Q: What is the target?

A: Subunit III of a cbb3-type cytochrome c oxidase from Hyphomicrobiales, possibly just one domain of it. The binder is a helical minibinder of 79 residues.

Q: These are the starting sequences.

Target: MSVASAPPTTKSSPVLTAAAQVAVPANLETPRTVLIGAHLFRANCVACHGAPGVASFVLGLTPAPPNLLAAGRRNDPTEVFLKIKGGVAGTAMPAFGDALPEQSLWSLAAFLHHSRGISASDFDALSAAKADASQEDR

Binder: SREEILREVAERMAEVLRRAGDNIERRIEIMERFIRRKVRSPRKRRRYRRMLRRNLRRAEPGRRLELIVIIILPVLLNN

Backbone model:
């Protein structure tokens, strides 16, 4: 194992540096954070990405938006956070960083990571709670 | 059906924007009127305006209408 005996002159893989510089919140996977993320997902993401029991209705996008809640996805919270914040170049996935505060982006990432494989009934219960009437906060 | 209603709303929105022309600032102004009806917080209104402007300025022209629909339609439907 050659742990580089030379100190790095530049630690400069931009991808590795960006990921390493994002501090993951300590409460990322609490039930409250996941609940907030589910509400935000229904409000902001389902139109394009769909969800269990909820068909997407924005059709014809190229490339097609992936099923973000499929059981086999990694949904690494840091990677998800960065993609939602900055969008995905070359696609119709917009950058949400101006519209959503960072704590909301982390809640979305937590929900997507935790809820892979969620059933339609569980998604409906989690995302359609009575707190969805608070539109001024969102 | 719900999907048919949502598709009809998206088509009407796209037609309004086509009649207004391709100017990004005019399209944002039109969309801001819809945002004001659904979003009461001035802070949130400014955030959506910034989101529209950033995404439209970065996008290829052929994707701009699509992005406006993608960004605004959930706001209209969920508020």
């Amino acid at each position: 194992m050659s742990v580089a005996s030379a100190p790095p002159t530049t630690k400069s893989s931009p991808v590795l540096t960006a990921a390493a510089q994002v501090a993951v919140p300590a409460n990322l996977e609490t039930p409250r954070t996941v609940l907030i993320g589910a509400h935000l997902f229904r409000a902001n993401c389902v139109a394009c990405h769909g969800a269990p029991g909820v068909a997407s209705f924005v059709l014809g996008l190229t490339p097609a938006p992936p099923n973000l809640l499929a059981a086999g996805r990694r949904n690494d919270p840091t990677e998800v956070f960065l993609k939602i914040k900055g969008g995905v170049a070359g696609t119709a996935m917009p950058a949400f960083g101006d519209a959503l505060p960072e704590q909301s982006l982390w809640s979305l990432a937590a929900f997507l990571h935790h809820s892979r494989g969620i059933s339609a009934s569980d998604f409906d219960a989690l995302s359609a709670a009575k707190a969805d009437a608070s539109q001024e906060d969102r | 059906s719900r999907e048919e209603i949502l598709r009809e709303v998206a088509e009407r929105m796209a037609e309004v924007l086509r009649r207004a022309g391709d100017n990004i600032e005019r399209r944002i102004e039109i969309m801001e009127r819809f945002i004001r009806r659904k979003v009461r917080s001035p802070r949130k209104r400014r955030r959506y305006r910034r989101m529209l402007r950033r995404n439209l300025r970065r996008a290829e022209p052929g994707r701009r209408l699509e992005l406006i629909v993608i960004i605004i339609l959930p706001v209209l439907l969920n508020n």

Where is the site?

A: Mostly on target loops, around F57, L61, P94 and D98, with helical residues such as A43 and C48 alongside. All structures and binding outcomes here are computed, not measured.

Q: Binder N55, in helix 3, touches target P94 and hydrogen-bonds to the A95 backbone. Is N55→M predicted to be a poorer binder?

A: Yes, much poorer, with no reliable placement on the target. Methionine cannot replace the amide's hydrogen bond, which may explain it.

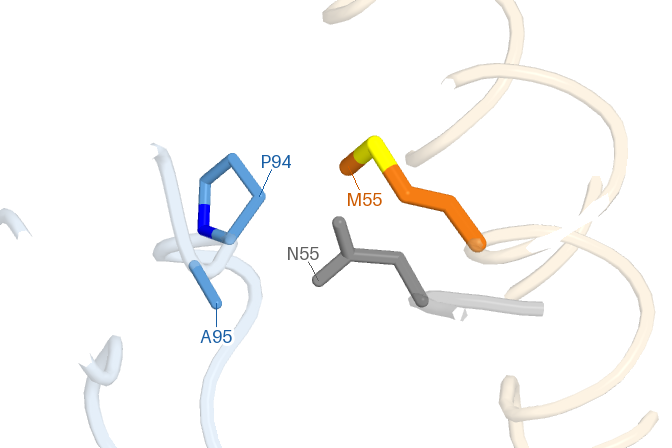
N55→M beside target P94 and A95, with the old side chain gray, the new one orange and target residues blue. Each close-up shows one of several predicted models, with close polar atoms joined by dashes; some don't hold up in repeat predictions, and the text doesn't count them.

Q: Binder L6, in helix 1, rests against target F57, and R47, in helix 3, against D98, A99 and P101. Would L6→P with R47→K be expected to raise or lower binding?

A: Lower it sharply, most likely. The pose becomes uncertain. Proline disrupts helices, making it the likelier cause, but neither mutation is tried alone.

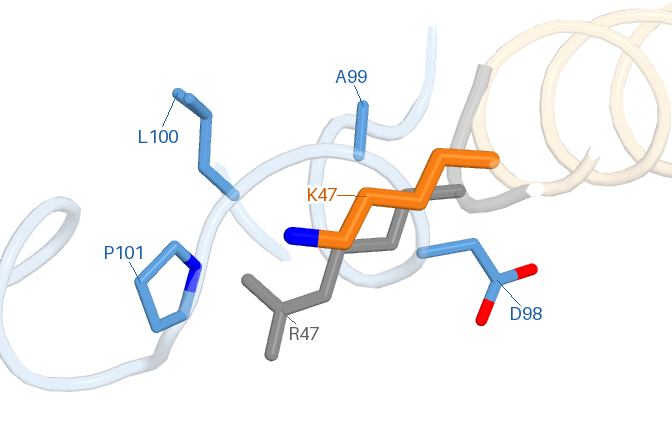
R47→K near target D98, A99 and P101.

Q: In binder helix 4, E66 touches target L61 and L73 touches F57. Does E66→Q with L73→Q impair predicted binding?

A: Yes, severely, and no dependable complex emerges. A polar amide may suit F57's ring poorly, though the mutations come together.

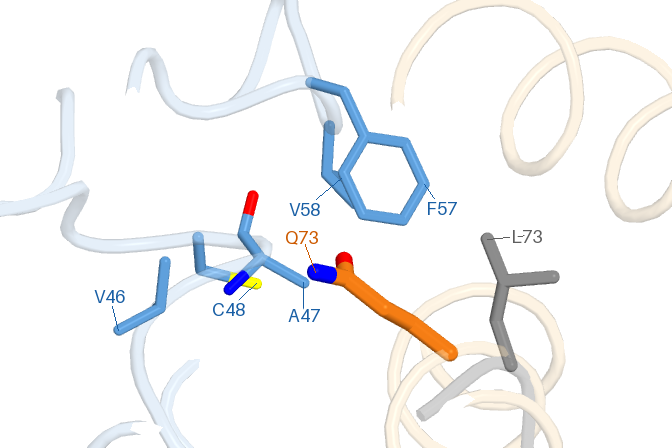
L73→Q near target A47, F57 and V58.

Q: Binder N78, near the end of helix 4, hydrogen-bonds to the target's A43 backbone. Does N78→D retain less predicted affinity?

A: Yes, less. D78 makes no lasting contact, probably because aspartate cannot donate a hydrogen bond to a backbone carbonyl.

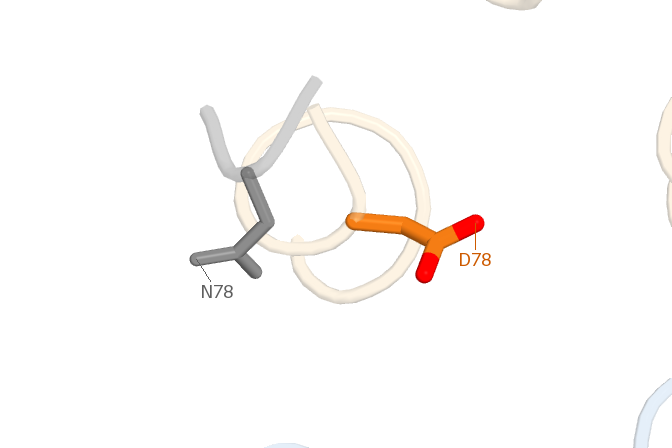
N78→D, with no target residue close enough to draw.

Q: Back at binder N55, against target P94 and A95, is N55→K predicted to be neutral?

A: No, it is strongly detrimental, leaving the pose unresolved. Lysine can donate hydrogen bonds, so its sharing methionine's fate suggests that asparagine's short reach and shape matter.

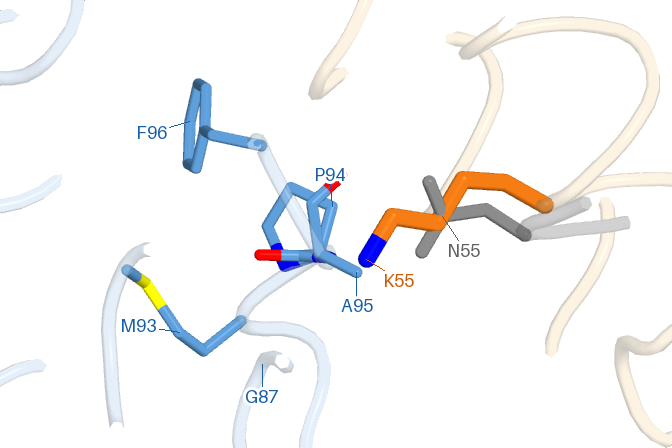
N55→K near target P94, A95 and F96.

Q: Binder L73 lies against target F57. Is L73→F modelled as a poorer binder?

A: No, a better one, and it becomes the baseline. F73 reaches A47 and V58 as well as F57, its broad ring apparently covering this hydrophobic patch more fully. Binder R7 also meets target F57, L77 meets A43, and N78 hydrogen-bonds to N44.

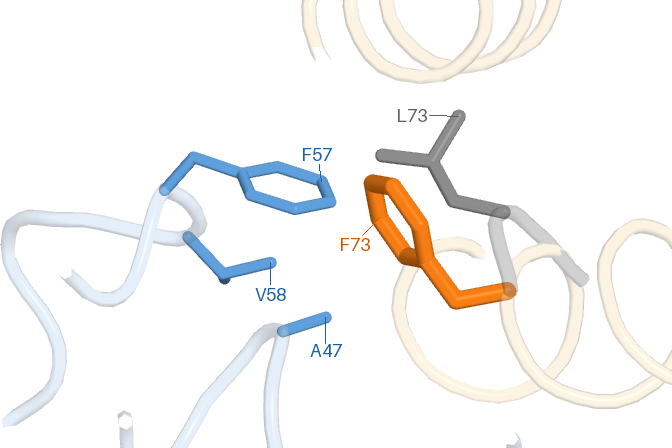
L73→F beside target A47, F57 and V58.

Q: Binder I70, in helix 4, touches target C48, L61, A92 and P94, while F73 covers its patch. Would I70→M with F73→G be expected to raise or lower binding?

A: Lower it greatly. M70 keeps the same neighbours, but G73 only grazes the patch. Losing the ring is the likelier cause, although methionine may contribute.

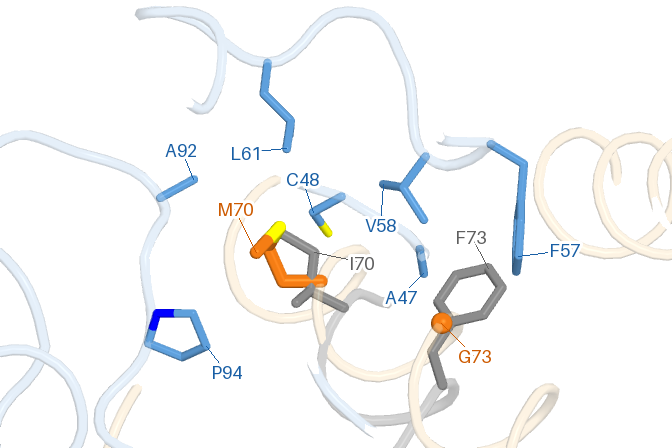
I70→M and F73→G near target C48, F57, L61 and P94.

Q: Binder R27, in helix 2, has no consistent target contact, and I70 sits against C48, L61, A92 and P94. Does R27→Q with I70→V impair predicted binding?

A: No, it improves it greatly, and both join F73 in the baseline. Q27 stays off the interface, and V70 keeps its neighbours except A92. Binder R2 and I5 replace E3 and R7 against target F57, with R2 hydrogen-bonding to the S56 backbone. Smaller valine may let the binder settle better, but neither mutation can take sole credit.

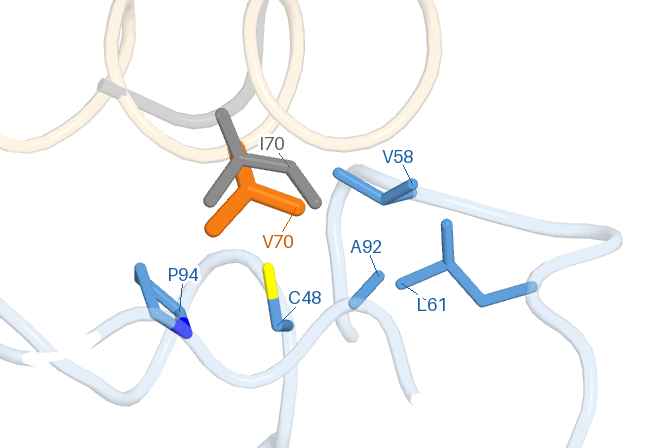
I70→V near target C48, L61 and P94.

Q: Binder E66 now touches target L61 and A92. Does E66→Y retain less predicted affinity than the baseline?

A: Yes, less. Y66 keeps L61 but loses A92. The ring may be too bulky between these loops.

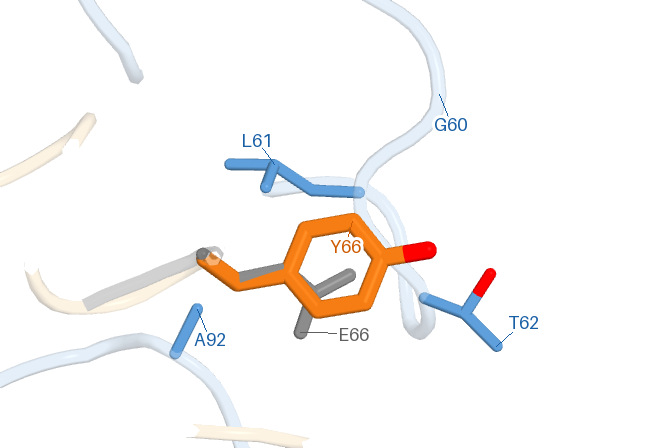
E66→Y near target L61, T62 and A92.

Q: Binder E3, in helix 1, no longer holds a target contact. Is E3→R predicted to be neutral?

A: Yes, and the baseline stays. R3 also remains clear of the target, presumably why reversing the charge matters little.

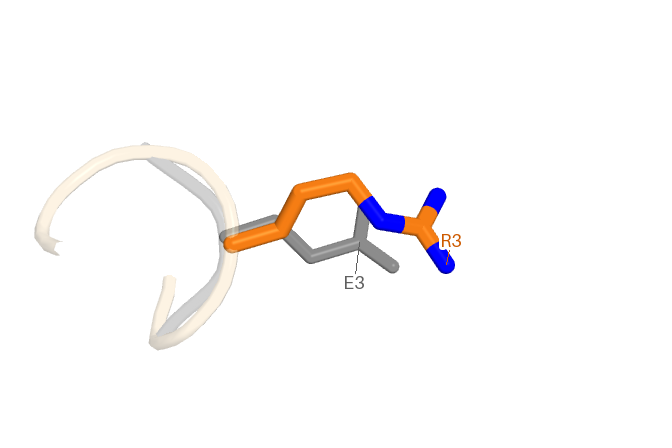
E3→R, with no target residue close enough to draw.

Q: With binder E66 against target L61 and A92, is E66→Q alone predicted to be a poorer binder?

A: No, an equivalent one, and it is not kept. Q66 also loses A92, so neither that contact nor the charge seems essential. This points to L73→Q in the earlier pairing, though the baseline has since changed.

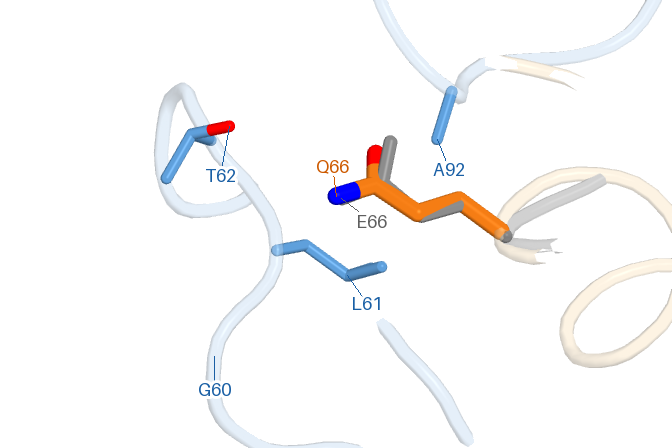
E66→Q near target L61, T62 and A92.

Q: Binder E66 touches target L61 and A92, and F73 touches A47, F57 and V58. Would E66→R with F73→E be expected to raise or lower binding?

A: Lower it steeply, with no trustworthy pose. Placing a charge on the hydrophobic patch is probably costly, and the long arginine may add to that.

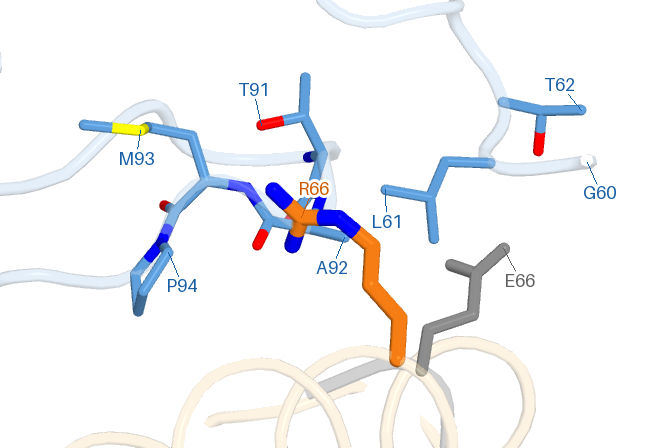
E66→R near target L61, T62 and A92.

Q: Binder R7, in helix 1, now lacks a regular target contact, and E66 meets L61 and A92. Does R7→Q with E66→Q impair predicted binding?

A: No, it stays about level, and the baseline stands. Q7 is off the interface and Q66 keeps L61, so little seems to be lost.

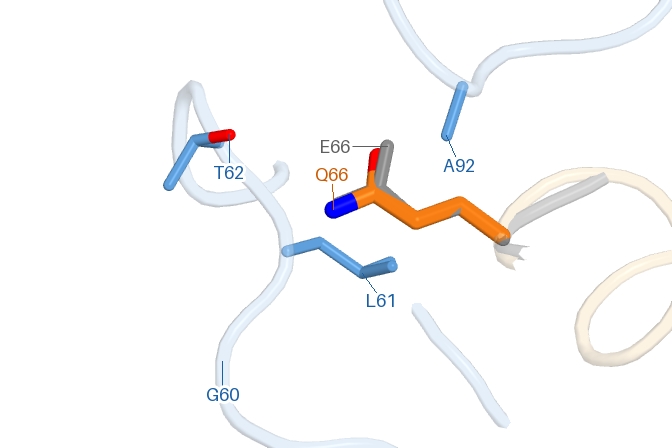
E66→Q beside target G60, L61 and A92.

Q: Binder E3 is clear of the target, and R50, in helix 3, touches D98. Does E3→R with R50→A retain less predicted affinity?

A: No, about the same, and neither is adopted. A50 still touches D98. The baseline's salt bridge to D98 comes from binder R54, which may make R50 dispensable.

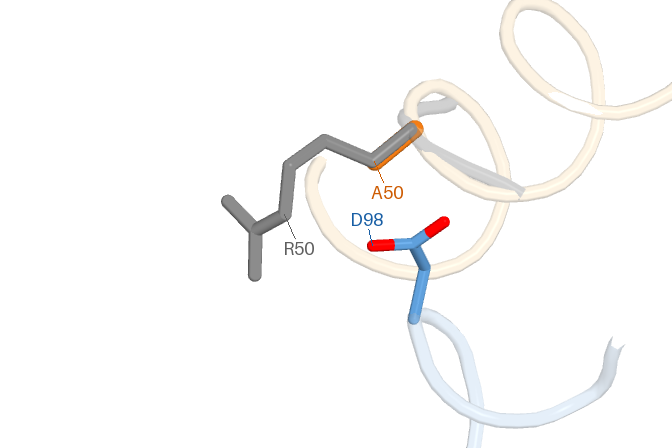
R50→A beside target D98.

Q: Binder R2, in helix 1, touches target F57 and hydrogen-bonds to the A55 and S56 backbones, while E66 meets L61 and A92. Is R2→L with E66→F predicted to be neutral?

A: No, it is highly detrimental. L2 keeps F57 but loses the hydrogen bonds, binder I5 and L6 leave F57, and F66 touches only L61. A loosened helix 1 and another ring at 66 could both contribute.

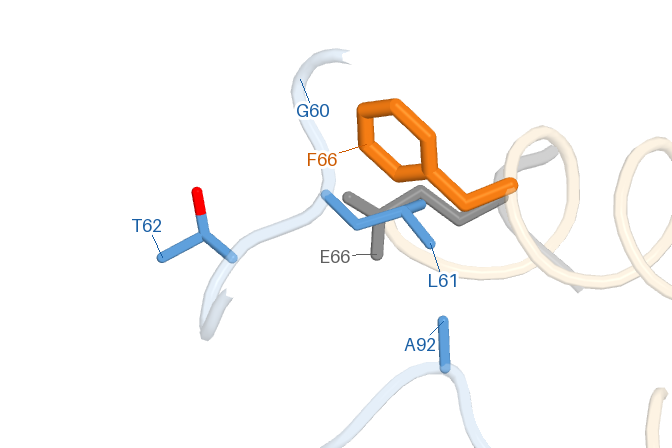
E66→F near target L61, T62 and A92.

Q: Binder R7 is off the interface, and R50 rests on target D98. Is R7→Q with R50→A modelled as a poorer binder?

A: No, an equivalent one, so the baseline is unchanged. Q7 stays clear and A50 keeps D98, again suggesting that neither arginine is needed.

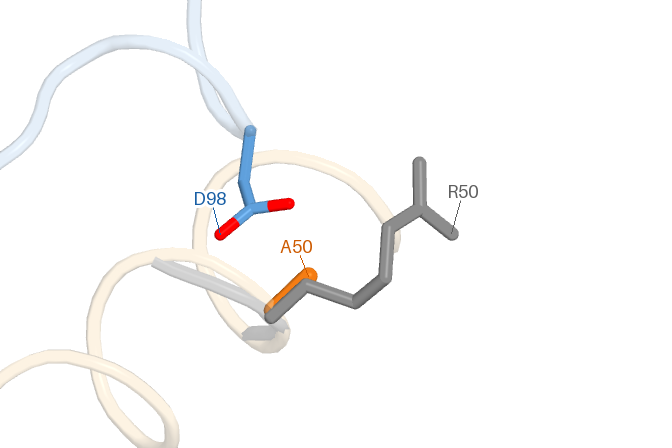
R50→A next to target D98.

Q: Binder R63, in helix 4, hydrogen-bonds to the target's T62 and G90 backbones and touches T91, while E66 meets L61 and A92. Would R63→M with E66→Q be expected to raise or lower binding?

A: Neither, most likely, and the pair is not kept. M63 loses those bonds but lies against T91 and A92. Q66 now hydrogen-bonds to T62, perhaps compensating.

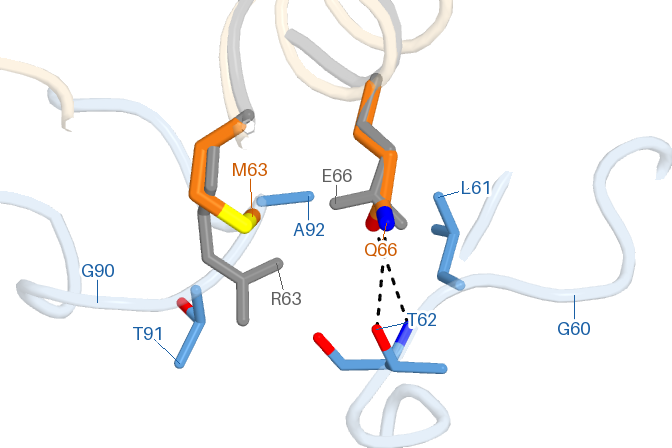
R63→M and E66→Q near target T62, G90, T91 and A92.

Q: Which design is best overall?

A: The one carrying R27→Q, I70→V and L73→F. It is predicted to bind far better than the start, with a confidently modelled interface.

Its sequence: SREEILREVAERMAEVLRRAGDNIERQIEIMERFIRRKVRSPRKRRRYRRMLRRNLRRAEPGRRLELIVVIIFPVLLNN

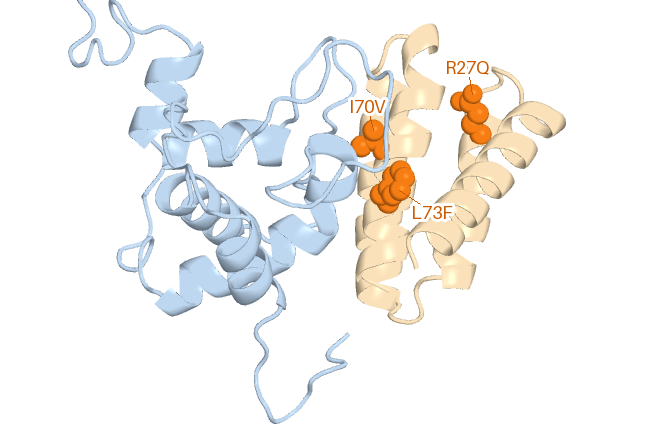
The final complex, with the target pale blue, the binder pale orange and side chains that differ from the start as orange spheres.

Q: What does this target want from a binder?

A: The predictions favor a hydrophobic face on helix 4: phenylalanine at binder 73 over target A47, F57 and V58, and compact valine at 70 against C48, L61 and P94, though valine's gain comes paired with Q27. They favor asparagine at binder 55 and 78, hydrogen-bonding to target A95 and N44.

The best model also has binder R2, I5 and L6 around target F57, M51 and L67 against P94, and R54 paired with D98, though none is varied alone. Binder positions 3, 7 and 50 tolerate the substitutions tried, 66 accepts glutamine, and 63 accepts methionine alongside it.

The predictions disfavor long side chains at 55, aspartate at 78 and aromatic rings at 66. On the evidence of paired mutations, they also disfavor glycine or polar residues at 73, leucine at 2 and proline in helix 1.